# Reshaping a minibinder against LSm3

A phenylalanine on a strand of the U6 snRNA-associated Sm-like protein LSm3 lies at the centre of this site. Our 92-residue minibinder pairs its first strand with that strand and surrounds the ring with side chains from two helices.

Target: MAELRTIQLPIDLIKLALDEPVLVKLRGNRILKGKLHAYDEHLNMILGNVTESITSVSEDSSLTETKRNVDMLFVRGDGVILVSPSVAP

Starting binder: EYELDEDFAEMLIEVMKENGVKEGVITIEDDEDESLEELLEYLREFLELLQEEADKHGLHIEIFEARGYKDEEKKDYYYDIIFEIEEKEEEE

Backbone model:
């Protein structure tokens, strides 16, 4: 299956993604895609127009993906694993 | 390392107003070195800062829901606080 192509942004370069779509990976197999409105040095973030995807393993070992949409999301930075630009065309 | 930032609470309110968004979510994950009591204190302090900032804009923070999600085997869990900003009705 095609792998997610993620380019991890160094902290010094996250500012280039302000007001742009980003992909944020959190613990728990949670992926957020949304517009980066704000962030700080601890990776606390405000994201808008967010699509959240959570992948879990079902009893039969199949993968289940749950999605939700959030208009505005504050994320505490200690759960952030990865921040990258969106892979939109 | 997690730390309260008054500027970030202000920024959240301003961004919500700027984008015409009334409903937001605060999400945090349990840190392995953080007790539940410490996590709840962080949330309480952040919500207090958020309410203080909302007051400056004539807004009220209404909490609709608090949810926890967990996977006991992996400790993959997080907490969501779903809130709304509303204009204050009758108070000045």
């Amino acid at each position: 299956m095609a792998e997610l192509r993620t380019i991890q942004l160094p902290i010094d370069l996250i500012k280039l993604a302000l007001d742009e779509p980003v992909l944020v990976k959190l613990r728990g197999n949670r992926i957020l895609k949304g517009k980066l409105h704000a962030y700080d040095e601890h990776l606390n973030m405000i994201l808008g127009n967010v699509t959240e995807s959570i992948t879990s393993v079902s009893e039969d070992s199949s993968l289940t993906e749950t999605k939700r949409n959030v208009d505005m999301l504050f994320v505490r930075g200690d759960g952030v694993i990865l921040v990258s630009p969106s892979v939109a065309p | 390392e997690y730390e309260l930032d008054e500027d970030f609470a202000e920024m959240l309110i301003e961004v919500m107003k700027e984008n015409g968004v009334k409903e937001g979510v605060i999400t945090i994950e349990d840190d392995e070195d953080e007790s539940l009591e410490e996590l709840l204190e962080y949330l309480r302090e952040f919500l207090e800062l958020l309410q203080e900032e909302a007051d400056k804009h004539g807004l009220h923070i209404e909490i609709f829901e608090a949810r926890g999600y967990k996977d006991e085997e992996k400790k993959d869990y997080y907490y969501d606080i779903i809130f709304e900003i509303e204009e204050k009705e009758e108070e000045e």

All structures and outcomes here come from computation, not experiment. Each mutant is compared with the parent sequence, the best design so far. Residues belong to the binder unless marked as the target's.

## Phe8→Gln + Glu29→Thr

If built, would this mutant outbind the parent sequence?

Result: Most likely yes, by prediction, and both mutations carry forward. In helix 1, Phe8 covers a broad patch including target Tyr39, Asp40 and Phe74. Gln8 still meets target Phe74 and hydrogen-bonds to target Asp40, which may prefer a polar neighbour. Thr29 gives up a salt bridge to target Arg30. Neither mutation can be credited alone.

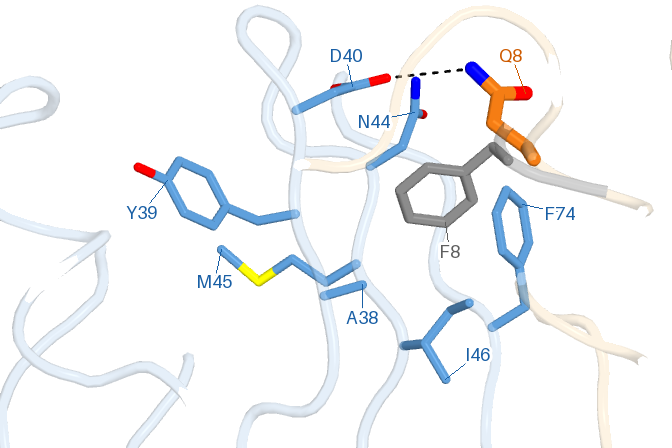
Phe8→Gln, with the old side chain gray, the new one orange, and target residues including Asp40 and Phe74 blue. In every panel, a dashed line is a polar contact in that particular model; the text follows the consensus of the predictions, so the two can differ.

## Asp71→Asn + Lys74→Thr

True or false: this mutant and the parent sequence bind about equally?

Result: False; predicted binding improves, and both mutations stay. Asp71 has no stable partner, whereas Asn71 grazes target Gly28 and Asn29. Thr74 loses the lysine's hydrogen bond to target Asn29. These contacts do not explain the gain.

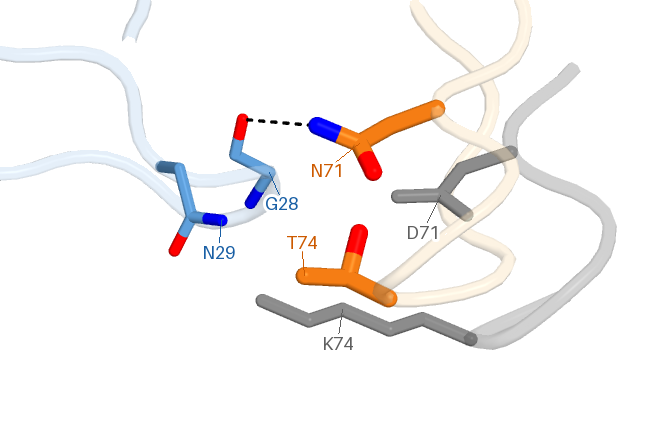
Asp71→Asn + Lys74→Thr beside target Gly28 and Asn29.

## Ile26→Leu + Thr27→Val

How does this pair affect recognition of the target?

Result: Predicted recognition suffers. Leu26 still rests against target Phe74, and Val27 preserves the strand pairing. Valine resembles threonine in shape but lacks the hydroxyl that bonds to target Arg30, a plausible source of the loss.

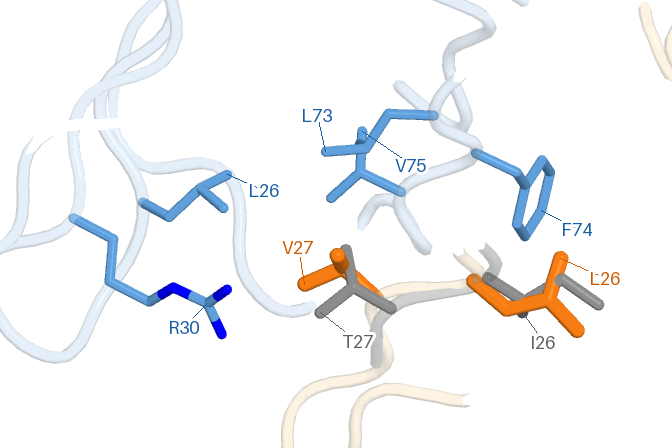
Ile26→Leu + Thr27→Val near target Arg30, Leu73, Phe74 and Val75.

## Val15→Phe

Does this mutation enhance binding?

Result: No, predicted binding is greatly diminished. Val15, in helix 1, nestles among target His37, Ile46 and Met72. With phenylalanine, the binder cannot be placed reliably, suggesting that the ring is too large for this space.

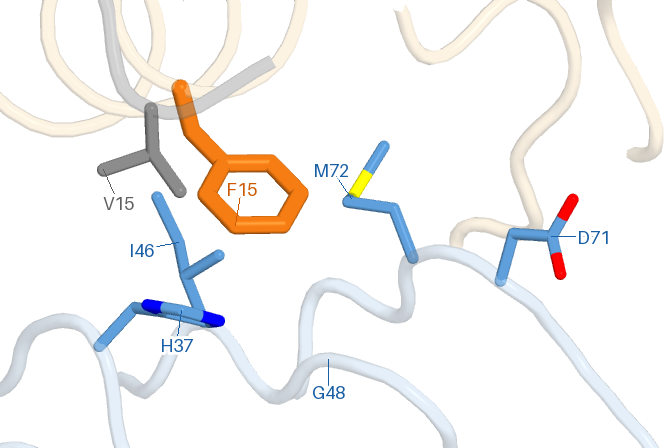
Val15→Phe with target His37, Ile46 and Met72.

## Glu73→Leu

Would this mutant, once made, beat the parent sequence?

Result: Yes, it is expected to, and Leu73 is kept. The loop glutamate only brushes target Val57, while leucine lies against target Ser56 and Val57. Nearby, Asn71 gains hydrogen bonds to target Ser56 and the backbone of target Thr55. A nonpolar contact apparently helps seat this whole stretch.

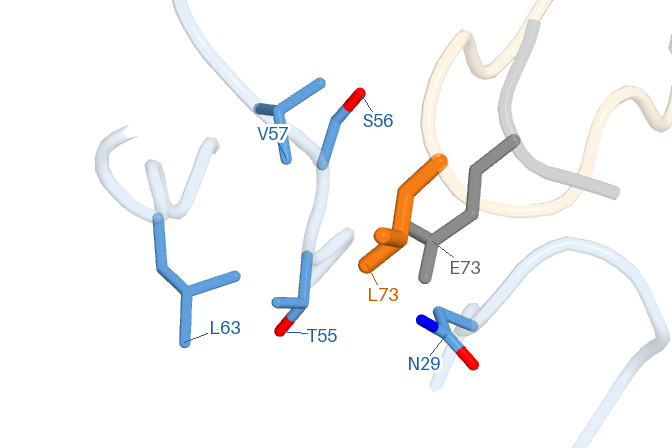
Glu73→Leu near target Thr55, Ser56 and Val57.

## Asp76→Val + Tyr78→Leu

Suppose we claim that this pair leaves binding unchanged. True or false?

Result: False; modelled binding is worse. In strand 3, Val76 loses both a salt bridge to target Arg27 and a hydrogen bond to the backbone of target Gly28. Leu78 still meets target Arg30 but no longer reaches target Ile54. Either mutation could be responsible.

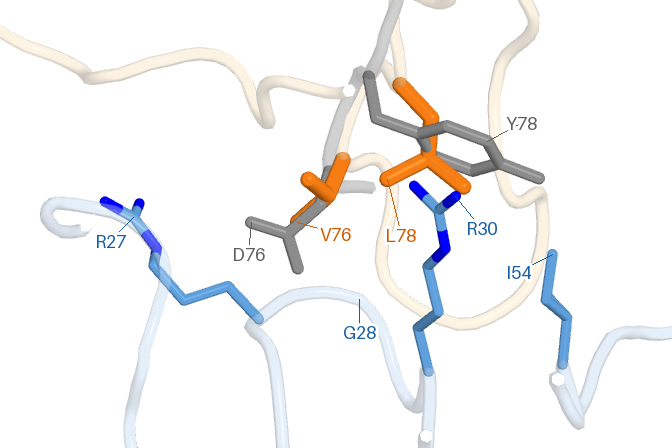
Asp76→Val + Tyr78→Leu with target Arg27, Gly28, Arg30 and Ile54.

## Leu12→Val + Asp76→Trp

What happens to recognition here?

Result: It suffers badly in the prediction. Trp76 lies against target Arg27 and Gly28 without the aspartate's polar bonds. Val12 retains target Ile46, but Val15 and Val21 lose contact with target Met72, so the damage may involve both regions.

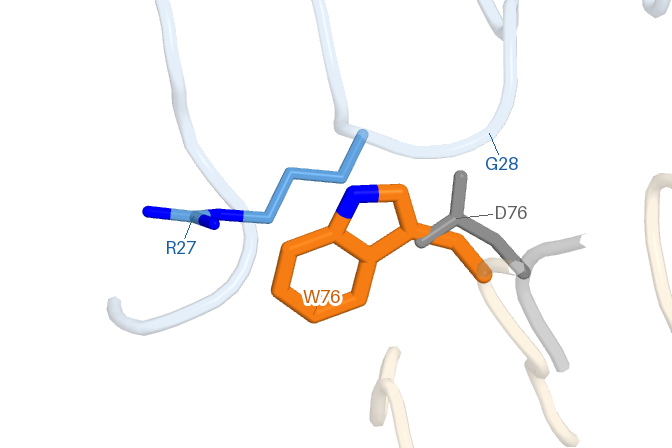
Asp76→Trp beside target Arg27 and Gly28.

## Met16→Leu + Asp80→Trp

Is binding strengthened by this pair?

Result: No, computed binding falls sharply. In the parent sequence, Met16 touches target Met72, and Asp80 forms salt bridges with target Arg30 and Arg68. The mutant docks differently, with Trp80 near target Pro10 and His42, perhaps because those original anchors are lost.

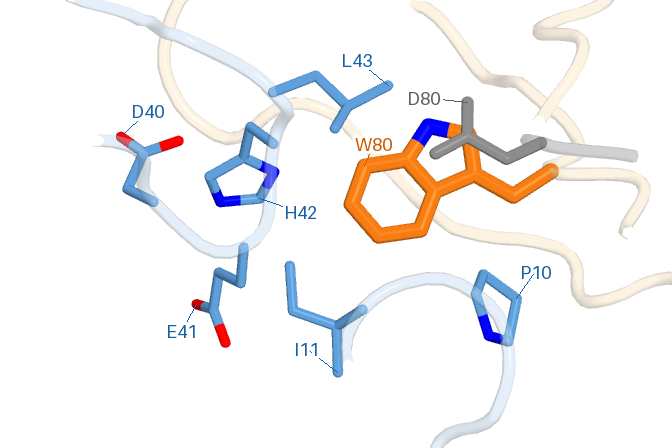
Asp80→Trp near target Pro10, Glu41, His42 and Leu43, with the old binder laid onto the new pose.

## Met16→Arg + Glu23→Met

Assuming we built it, would this mutant bind better?

Result: Probably not; it is predicted to fall far short. Met23 removes a like-charge pairing with target Asp71, but neither new side chain finds a lasting partner, and the binder shifts. Replacing the nonpolar contact between Met16 and target Met72 with a charge is the likelier problem.

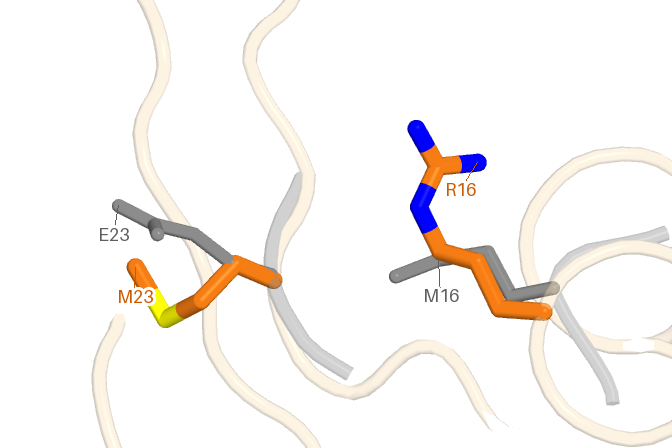
Met16→Arg + Glu23→Met, with the old binder laid onto the new pose and no target residue close enough to draw.

## Val25→Ala + Phe46→Leu

True or false: this mutant matches the parent sequence?

Result: False; predicted binding is weaker. Ala25 keeps its backbone hydrogen bonds but loses the valine's packing against target Val70 and Leu73. Leu46 still touches target Phe74. Strand pairing seems to need support from side chains, though either shrinkage could matter.

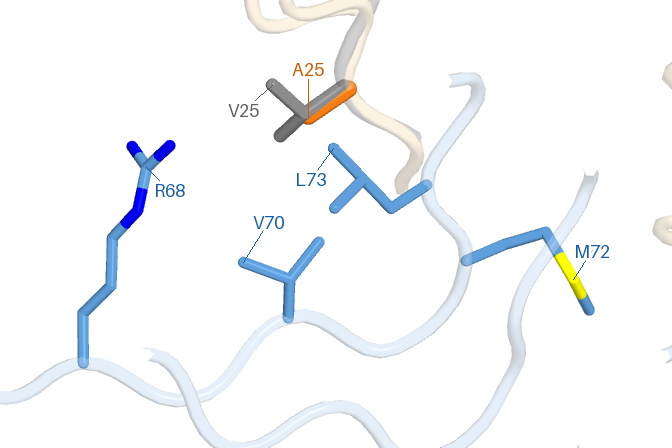
Val25→Ala with target Arg68, Val70, Met72 and Leu73.

## Glu34→Arg + Phe46→Tyr

Can we work out what this pair does to recognition?

Result: Modelled recognition declines. Reversing the charge at loop position 34 removes a salt bridge to target Arg76. In helix 2, Tyr46 only skims target Phe74, where phenylalanine sits against it. Both losses plausibly contribute.

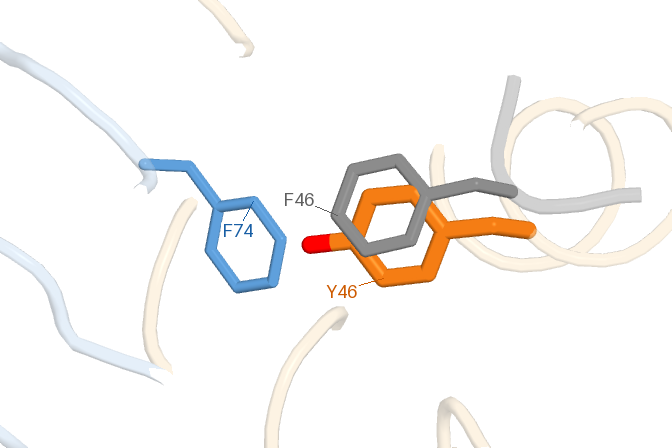
Phe46→Tyr beside target Phe74.

## Glu72→Leu

Is binding enhanced by leucine here?

Result: No, it is predicted to be essentially unaltered, and Glu72 stays. Both residues bond to target Ser56 through their own backbone, which may be why the side chain matters little.

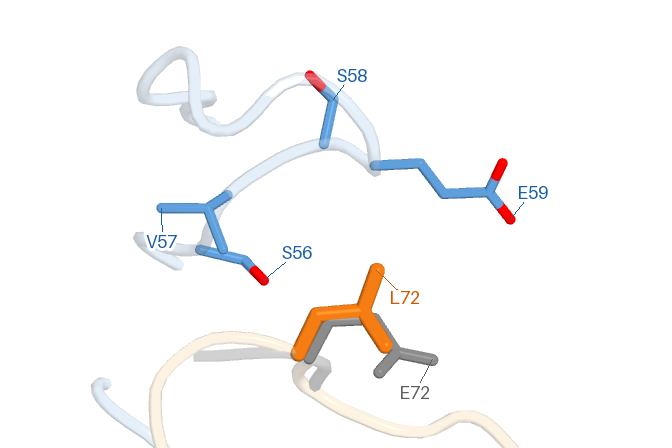
Glu72→Leu alongside target Ser56 through Glu59.

## Tyr2→Pro + Leu73→Glu

If made, would this mutant outperform the parent sequence?

Result: Probably not; its computed binding falls short. Pro2 loses the tyrosine's contacts with target Arg76 and Asp78. Glu73 bonds to target Asn29 but leaves target Ser56 and Val57, and Asn71 loses its bond to that serine. This fits the earlier benefit of Leu73, although Pro2 may share the blame.

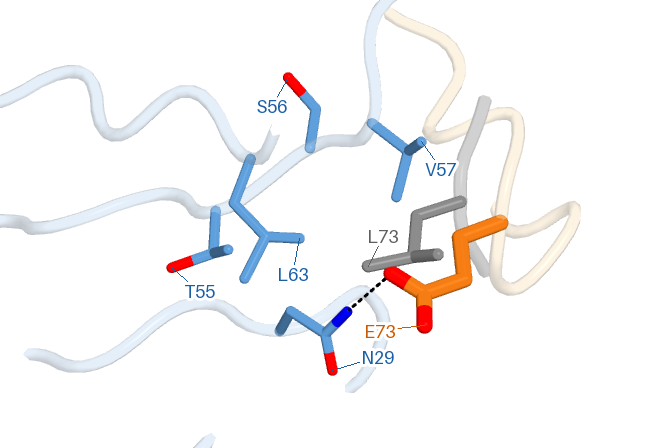
Leu73→Glu near target Asn29, Ser56 and Val57.

## Leu12→Arg + Glu34→Asp

The claim is that binding stays about the same. Does it hold?

Result: No; predicted binding is far worse. Arg12 abandons the leucine's contact with target Ile46, the shorter Asp34 makes no salt bridge to target Arg76, and the binder adopts another pose. A charge is probably ill suited to that nonpolar patch.

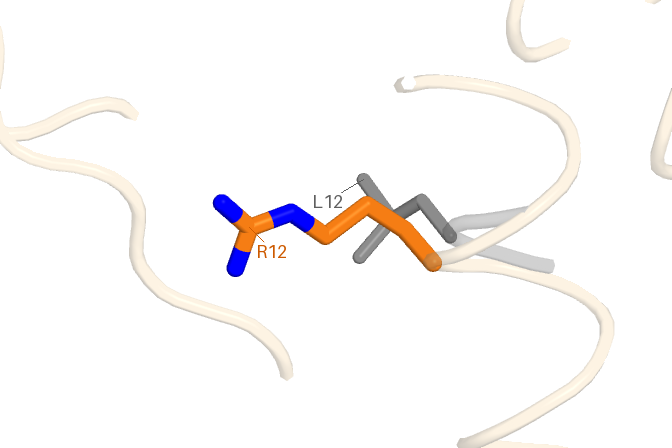
Leu12→Arg, with the old binder laid onto the new pose and no target residue within drawing range.

## Glu23→Arg + Asp76→Asn

How does recognition respond to these mutations?

Result: It looks essentially the same in the model, so neither is kept. Arg23 only grazes target Asp71 and Met72. Asn76 loses the salt bridge to target Arg27 but, unlike valine or tryptophan, still bonds to the backbone of target Gly28. That bond may matter more than the charge, unless Arg23 masks a cost.

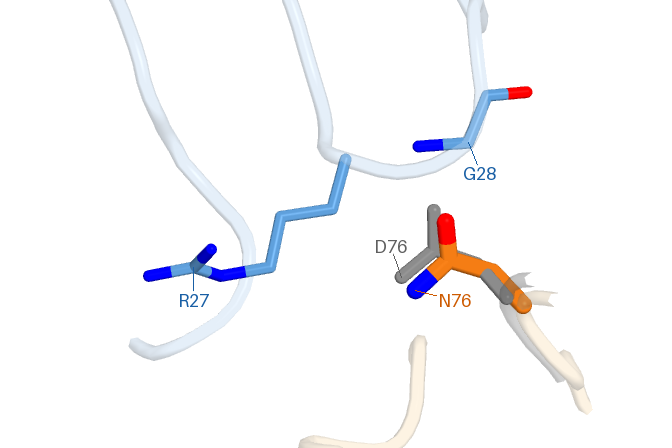
Asp76→Asn beside target Arg27 and Gly28.

## Met11→Ala + Asp30→Gln

Does this pair enhance binding?

Result: Yes, predicted binding is enhanced, and both carry forward. Ala11 surrenders most of the methionine's packing against target Ala38 and Ile46, while Val15 gains contact with that isoleucine. Where Asp30 hardly reaches target Arg27, Gln30 bonds to it through the binder's backbone, and Thr29 adds a backbone bond to target Arg76. The end of strand 1 may sit better, through either mutation.

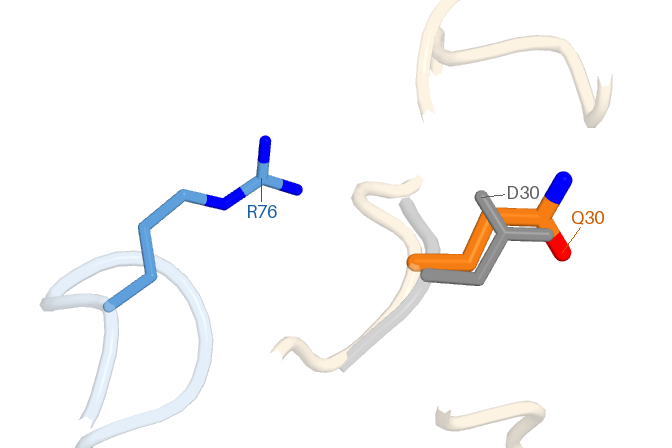
Asp30→Gln with target Arg76.

## Arg67→Glu

Were it built, would this mutant beat the parent sequence?

Result: Probably not; they are predicted to be even, and Arg67 remains. Neither side chain engages the target consistently from strand 2, presumably making the charge reversal harmless.

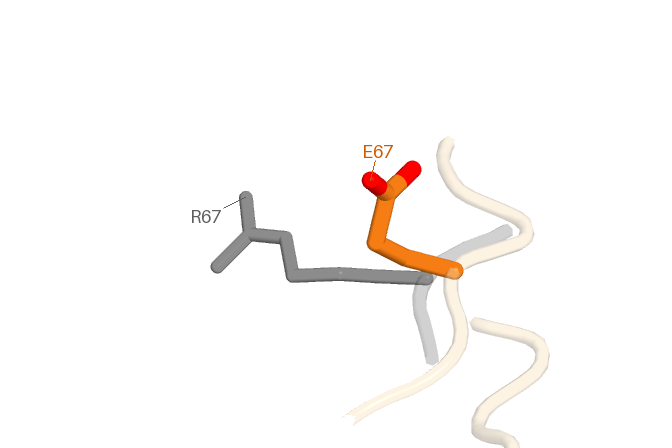
Arg67→Glu, with no target residue near enough to draw.

## Tyr42→Gln + Asn71→Leu

True or false: this mutant binds about as well as the parent sequence?

Result: False; it is expected to bind worse. Gln42 replaces the tyrosine's packing against target Arg76 with a hydrogen bond. Leu71 touches target Arg27 but forfeits the asparagine's hydrogen bonds to target Gly28, Thr55 and Ser56, a likely cost, though not an isolated one.

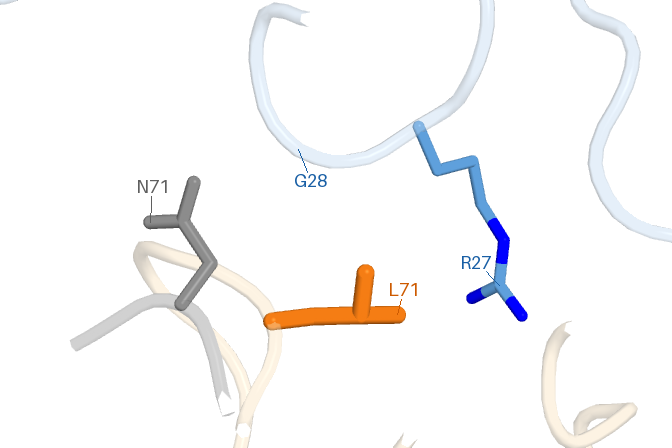
Asn71→Leu near target Arg27 and Gly28, with the old binder laid onto the new pose.

## What does LSm3 want from a binder?

The best design carries Phe8→Gln + Met11→Ala + Glu29→Thr + Asp30→Gln + Asp71→Asn + Glu73→Leu + Lys74→Thr. Its interface is confidently modelled, and its predicted binding is far better than the starting binder's.

Final binder: EYELDEDQAEALIEVMKENGVKEGVITITQDEDESLEELLEYLREFLELLQEEADKHGLHIEIFEARGYKNELTKDYYYDIIFEIEEKEEEE

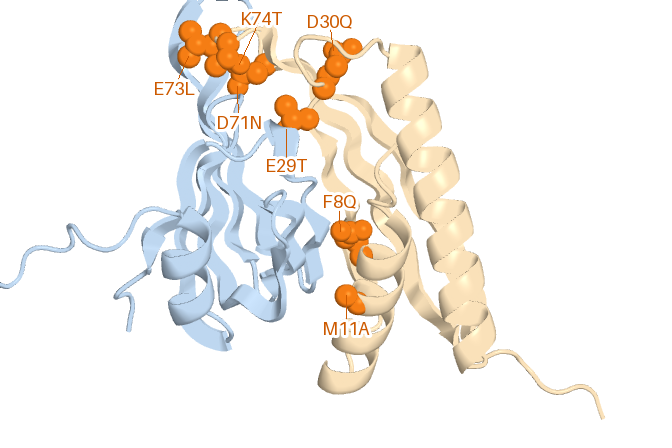
The final complex, with the target pale blue, the binder pale orange and the changed side chains as orange spheres.

The predictions favor a strand paired with target Met72, Phe74 and Arg76, with Val25 supplying nonpolar bulk and Thr27 a hydroxyl for target Arg30. In helix 1, they favor polar Gln8 near target Asp40, and nonpolar Leu12, compact Val15 and Met16 over target Ile46 and Met72. Phe46 appears to suit target Phe74, and acidic Glu34 and Asp80 to suit target Arg76 and Arg68.

In the neighbouring patch, they favor nonpolar Leu73 against target Val57, the only gain traced to a single mutation, flanked by hydrogen-bonding side chains at 71 and 76. Positions 67 and 72 look tolerant.

The predictions argue against a bulky ring at 15. Less certainly, since these mutations come in pairs, they also argue against charges at 12 or 16, a smaller side chain at 25, and nonpolar replacements at 27, 71, 76 or 80.